# Changes to a minibinder against a cupin type-2 domain-containing protein

The surface this binder covers on its target, a cupin type-2 domain-containing protein, is mostly loops with a few strand residues, mixing prolines and aromatic rings with polar and charged groups. The binder is a helical miniprotein of 64 residues.

Target sequence: MRLANPSVCLLCLAALQLPAEAGEQRIIRAGEQASIAGPEQFFTGRVRIDPVWPVDDHLNASGGLVTFEPGARSAWHTHPAGQRLLVTAGVGLVQEWGQPVQVIRPGDVIWCPPGIKHWHGAAPNTAMTHLAVTPSLDGKNVNWMEKVSDEQYLAR

Starting binder: MKQEYKTEAQAITGQFFRQYYEQLQEKYKSGEISEKEFLKKKAEYIKFYDKWAKENGLKNYAEQ

Predicted starting complex, target first:
Amino acid sequence: MRLANPSVCLLCLAALQLPAEAGEQRIIRAGEQASIAGPEQFFTGRVRIDPVWPVDDHLNASGGLVTFEPGARSAWHTHPAGQRLLVTAGVGLVQEWGQPVQVIRPGDVIWCPPGIKHWHGAAPNTAMTHLAVTPSLDGKNVNWMEKVSDEQYLAR
Amino acid sequence: MKQEYKTEAQAITGQFFRQYYEQLQEKYKSGEISEKEFLKKKAEYIKFYDKWAKENGLKNYAEQ
């Protein structure tokens, strides 16, 4: 007996346990996805990454919340398709290579154009959280470079 | 590339490592960095990858 027949599907209403498909909204609950410790090779200090949404066929950009403890920061890096950051809490710092460090606060949006070398992190005495929206190009979204030294981090 | 990840979090971290190592290999093959610099950075990468893979119960595919 074929269950793919439309009439048969209607007759099987009592056994219908349809998976949640593209036709229904979903709520991904807080705490459902595991947090990631920022890898020591690519971050200084303690960093937590909380995935929010992955790249998929409908959106070629991931979403992640990144929390930096005071003094923590990313390595220098570039994004082949750029990146947008939205600060949600605390006081942060960003720097484009060759430019002064800039302070960022909740509500600020940072646009990092493709290929621009930068870093971001928390201020020395205050944690910081931002949403990162990171598009991919050819399956790649980041090129990690060297650590940000204490001298570079503290330069004003 | 046969690493099987149990979670999306593991896959994201694995991609950070893979993208870094592929970039490092490209720089060496192109002559942008010397063999000495490549071997130094490769050893550092392997150290961090091995620690991460062990902590997550993953196969050690640092060099693919």

All structures and binding outcomes here come from computer prediction, and none from laboratory measurement. Each mutant is made from and compared with the parent sequence, meaning the best design so far.

1. Does Y45L improve or worsen binding, given that the binder's Tyr45, on helix 2, only grazes target Gln41? It worsens predicted binding. Leucine brushes target Gln41 and Phe42, but the binder shifts, its Phe16 losing target Val142 and its Gln19 no longer packing against target Lys140. Tyrosine may help position the helices.

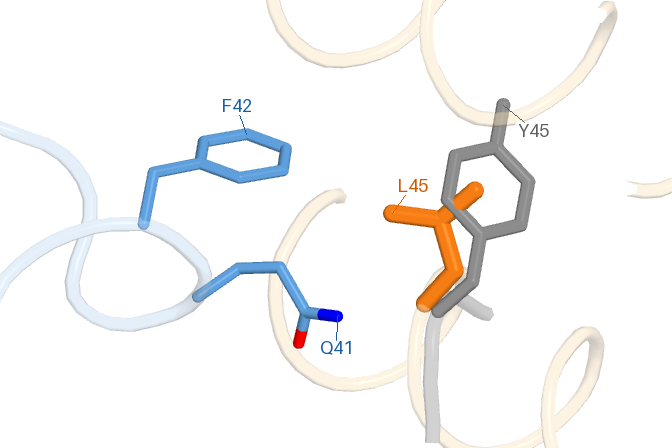
Y45L beside target Gln41 and Phe42, with the old side chain gray, the new one orange and target residues blue. Each close-up shows one of several predicted models, with close polar atoms joined by dashes; the text goes by what most predictions agree on, which may be fewer bonds.

2. Would ordering F16E, which replaces a helix 1 ring lying against target Pro39, Phe42, Val142 and Trp144, give me a better binder? No, a far worse one is predicted. No reliable placement emerges, probably because burying a carboxylate in this hydrophobic patch is costly.

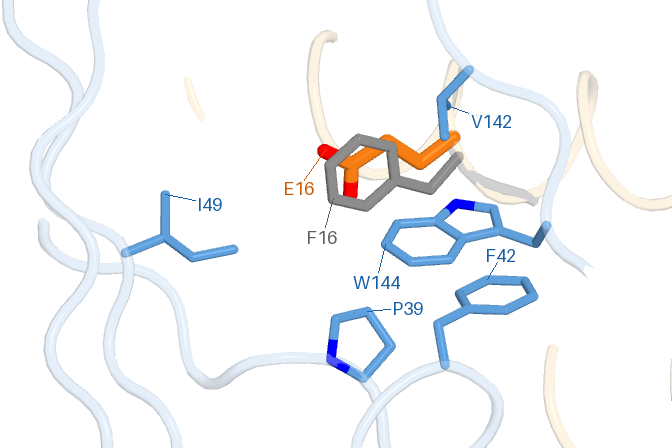
F16E laid onto the parent's pose, with target Pro39, Phe42, Val142 and Trp144.

3. Does the Y20I mutant hold on as well without the helix 1 tyrosine that rests on target Gln41, Phe42 and Trp144? No, it is predicted to hold on less well. The binder sits differently, with isoleucine against target Ile36 and Pro39, suggesting that a branched side chain cannot stand in for the flat ring.

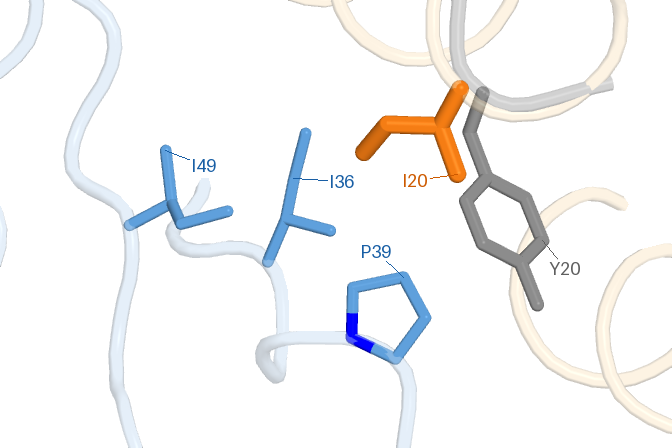
Y20I with the parent laid onto the new pose, near target Ile36, Pro39 and Ile49.

4. Does E22K, reversing a helix 1 charge that just reaches target Lys140, improve or worsen binding? Neither; the prediction looks neutral. The new lysine finds no lasting partner. Elsewhere, gains such as a hydrogen bond from binder Lys27 to target Asn143 may offset packing lost by binder Ile12, Phe16 and Phe17.

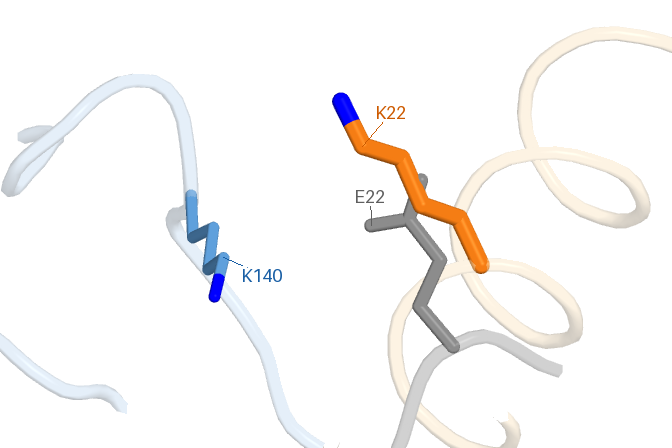
E22K beside target Lys140.

5. Would Q19K give me a better binder, when Gln19 on helix 1 lies against target Lys140 and hydrogen-bonds to Asn141 and the backbone of Asn141 and Val142? No, the modelled binder is far worse, with no dependable pose. Lysine cannot both donate and accept hydrogen bonds as the amide does, and target Lys140 may repel it.

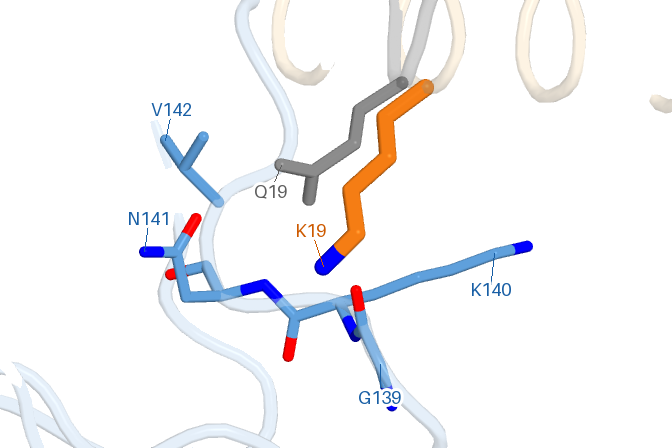
Q19K laid onto the parent's pose, with target Gly139, Lys140, Asn141 and Val142.

6. Does F17W, enlarging a helix 1 ring that meets target Pro39 and Phe42, hold on as well as before? No, its predicted hold is far weaker. Its position on the target is uncertain; the indole is perhaps too bulky for the space beside this loop.

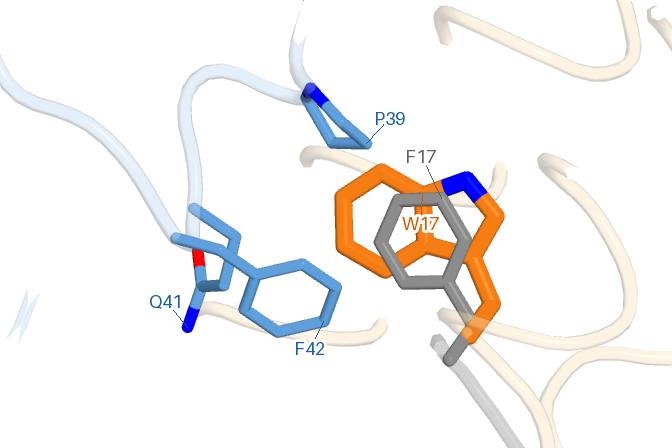
F17W with target Pro39, Gln41 and Phe42.

7. Can you tell me whether A9W, at a helix 1 alanine nestled against target Ala34 and Ile36, improves or worsens binding? It greatly worsens computed binding, and no convincing complex forms. The helix probably runs too close to the target here to admit a large ring.

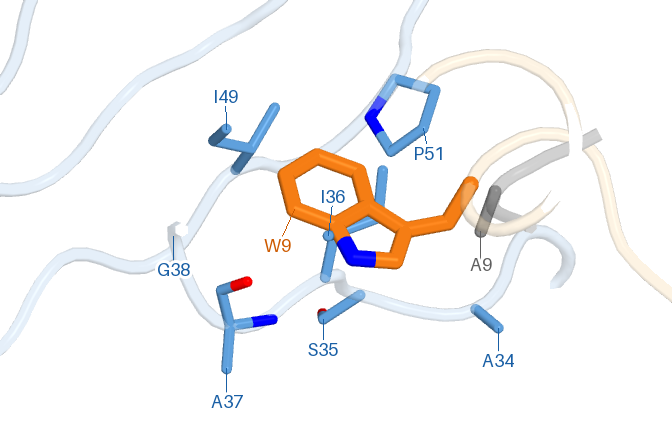
A9W laid onto the parent's pose, with target Ala34, Ser35, Ile36 and Pro51.

8. Would ordering Y20N, putting a small amide where tyrosine meets target Gln41, Phe42 and Trp144, give me a better binder? No, a much worse one is expected. The binder cannot be placed with confidence, plausibly because asparagine is too short and polar to cover the target's aromatic rings.

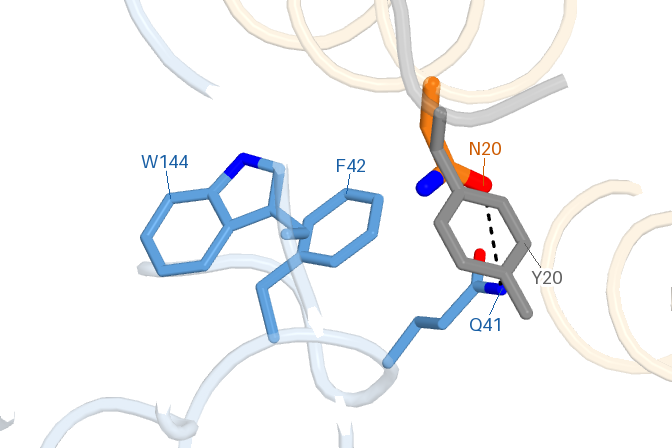
Y20N with target Gln41, Phe42 and Trp144.

9. Does N60T, at a binder loop residue with no consistent target contact, hold on as well as before? Yes, and far better in the prediction, so N60T enters the parent sequence. Threonine has no steady partner on the target either, and the contacts do not explain the gain. An effect on the loop's shape is one possibility.

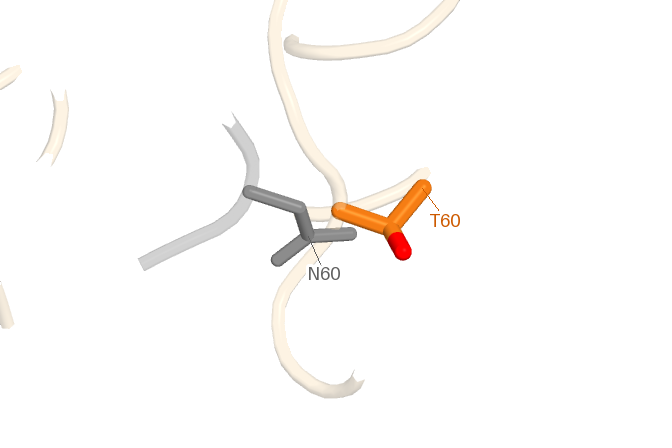
N60T, with no target residue near enough to draw.

10. Does E44R, at a helix 2 glutamate that brushes target Gln41, improve or worsen binding? Neither; predicted binding is about the same. Arginine lands near the like charge of target Lys147, but flexible side chains at the rim can presumably tolerate that.

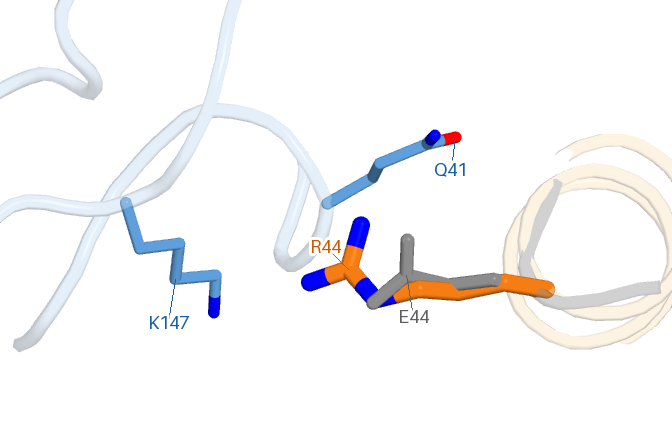
E44R with target Gln41 and Lys147.

11. Would E44N, removing the charge from that same glutamate near target Gln41, give me a better binder? No, an equivalent one is predicted. Asparagine also just skims target Gln41, suggesting that the interface depends little on the charge here.

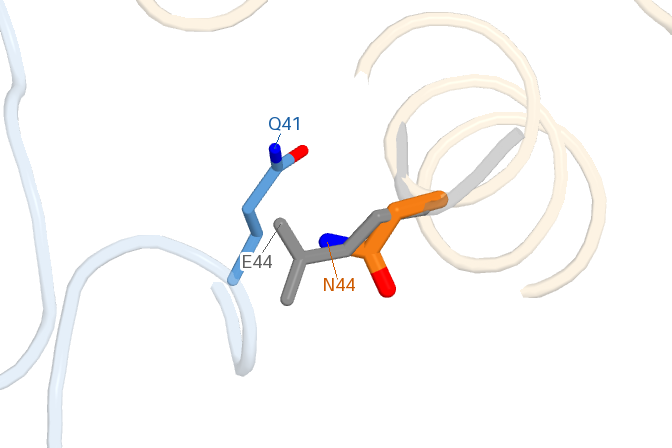
E44N beside target Gln41.

12. Does T13V, at a helix 1 threonine in light contact with target Ile36 and Pro39, hold on as well? Yes, and even better as modelled, so T13V joins N60T in the parent sequence. Valine packs against both residues, and trading a hydroxyl for a methyl likely suits their nonpolar surfaces. Binder Thr7, Glu8 and Ala9 gain contacts with target Ala34, Pro51 and Ser35 respectively, while binder Ile12 and Phe16 give up some packing.

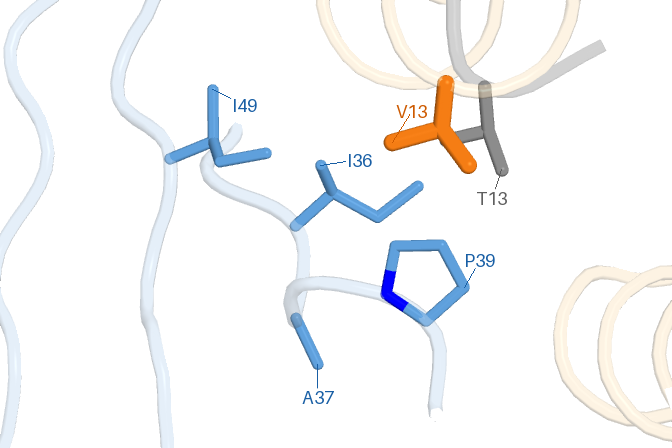
T13V with target Ile36, Ala37, Pro39 and Ile49.

13. Does F48N, removing a helix 2 ring that leans on target Glu40 and Gln41, improve or worsen binding? Neither; the computed effect is neutral. Asparagine packs against target Gln41 and hydrogen-bonds to it, which may compensate for the ring on this polar edge.

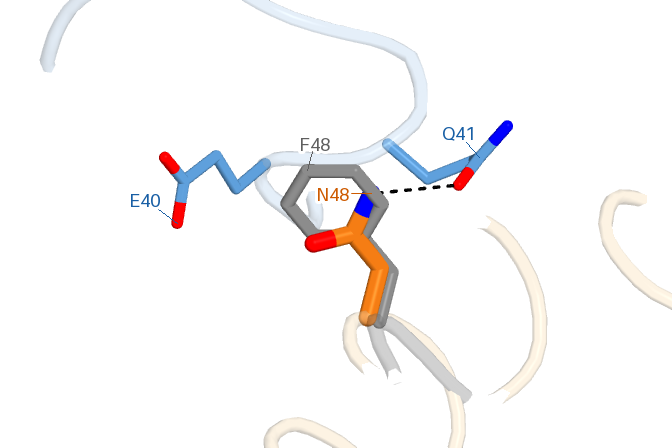
F48N with target Glu40 and Gln41.

14. Would ordering F16W, where phenylalanine now sits among target Phe42, Phe43, Val142 and Trp144, give me a better binder? No, a comparable one is expected. Tryptophan keeps those partners and adds target Ile49, while binder Ala9 loses target Ser35. The patch seems to accept either aromatic side chain.

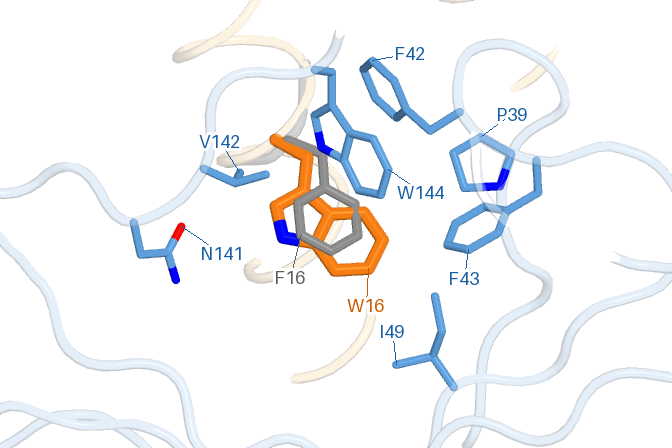
F16W with target Phe42, Phe43, Ile49, Val142 and Trp144.

15. Does A9I hold on as well, replacing an alanine now tucked against target Ser35, Ile36 and Pro51? No, its modelled hold is far weaker. Isoleucine retains only target Ile36, and binder Thr7 and Glu8 lose target Ala34 and Pro51. The added bulk probably props this end of the helix away.

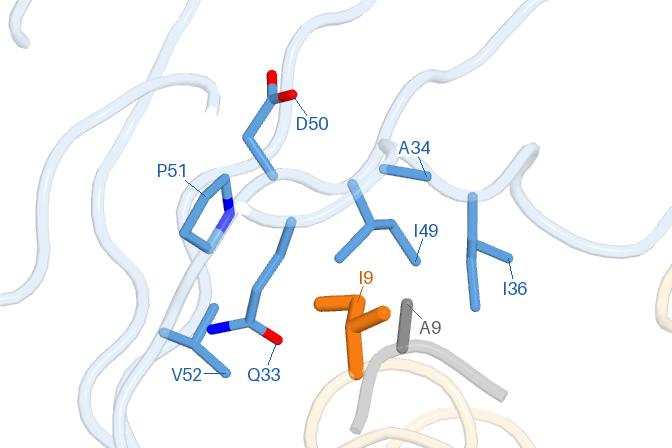
A9I with target Ala34, Ile36, Ile49 and Pro51.

16. Does Y20H, at the tyrosine now resting on target Phe42 and Trp144, improve or worsen binding? Neither; it is predicted to be neutral. Histidine keeps target Phe42 and hydrogen-bonds to Gln41. A flat aromatic ring may be what isoleucine and asparagine lack, although those changes come from an earlier parent sequence.

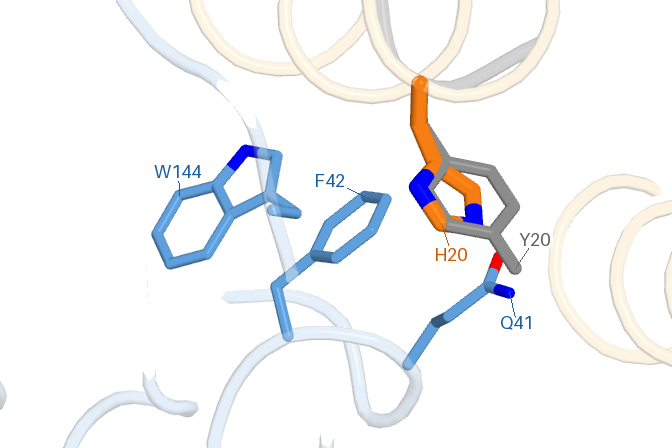
Y20H with target Gln41, Phe42 and Trp144.

17. Would A9V, a modest enlargement of the alanine facing target Ser35, Ile36 and Pro51, give me a better binder? No, the prediction is far worse and yields no trustworthy pose. Even valine appears too large, and its branching is also less favorable in a helix.

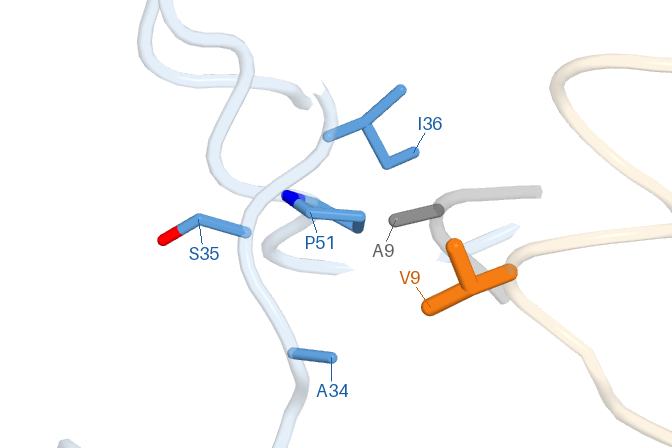
A9V with target Ala34, Ser35, Ile36 and Pro51.

18. Does Q10F, at a helix 1 glutamine lying against target Ile36, hold on as well as before? No, it is expected to hold on less well. Phenylalanine still meets target Ile36, and binder Ile12 gains target Ile49, so the contacts leave the decline unexplained.

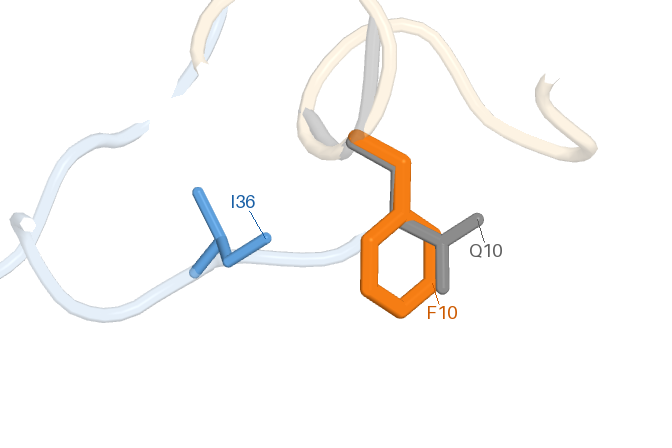
Q10F beside target Ile36.

19. Does E8R, at a helix 1 glutamate touching target Pro51, improve or worsen binding? Neither; modelled binding stays about level. Arginine keeps target Pro51, reaches Pro54 and hydrogen-bonds to Gln33. These additions may only repay the cost of ordering a long, flexible side chain.

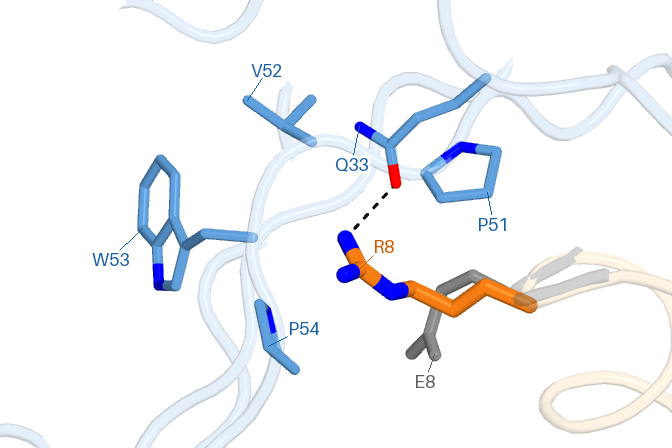
E8R with target Gln33, Pro51 and Pro54.

The best design overall carries T13V+N60T. It has a confidently modelled interface and ranks far above the start in predicted binding.

Final binder: MKQEYKTEAQAIVGQFFRQYYEQLQEKYKSGEISEKEFLKKKAEYIKFYDKWAKENGLKTYAEQ

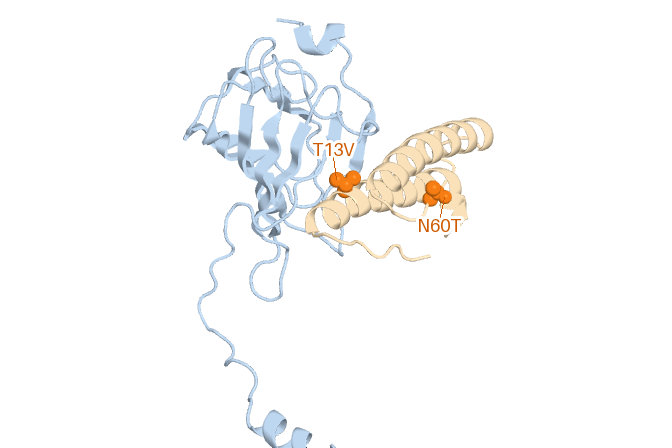
The whole final complex, with the target pale blue, the binder pale orange and side chains that differ from the start as orange spheres.

The predictions favor a binder whose first helix carries most of the interface. They favor a small alanine at position 9 against target Ser35, Ile36 and Pro51, and nonpolar valine at 13 against target Ile36 and Pro39. Aromatic side chains cover the region around target Phe42 and Trp144: phenylalanine or tryptophan at binder position 16, phenylalanine at 17, and tyrosine or histidine at 20. Binder Gln19 supplies hydrogen bonds to target Asn141 and Val142. Binder Thr60 and Tyr45 are also preferred despite little or no target contact, while positions 8, 22, 44 and 48 tolerate the changes tried.

On the binder, the predictions argue against anything larger than alanine at 9, negative charge at 16, tryptophan at 17, lysine at 19, loss of the ring at 20, phenylalanine at 10 and leucine at 45.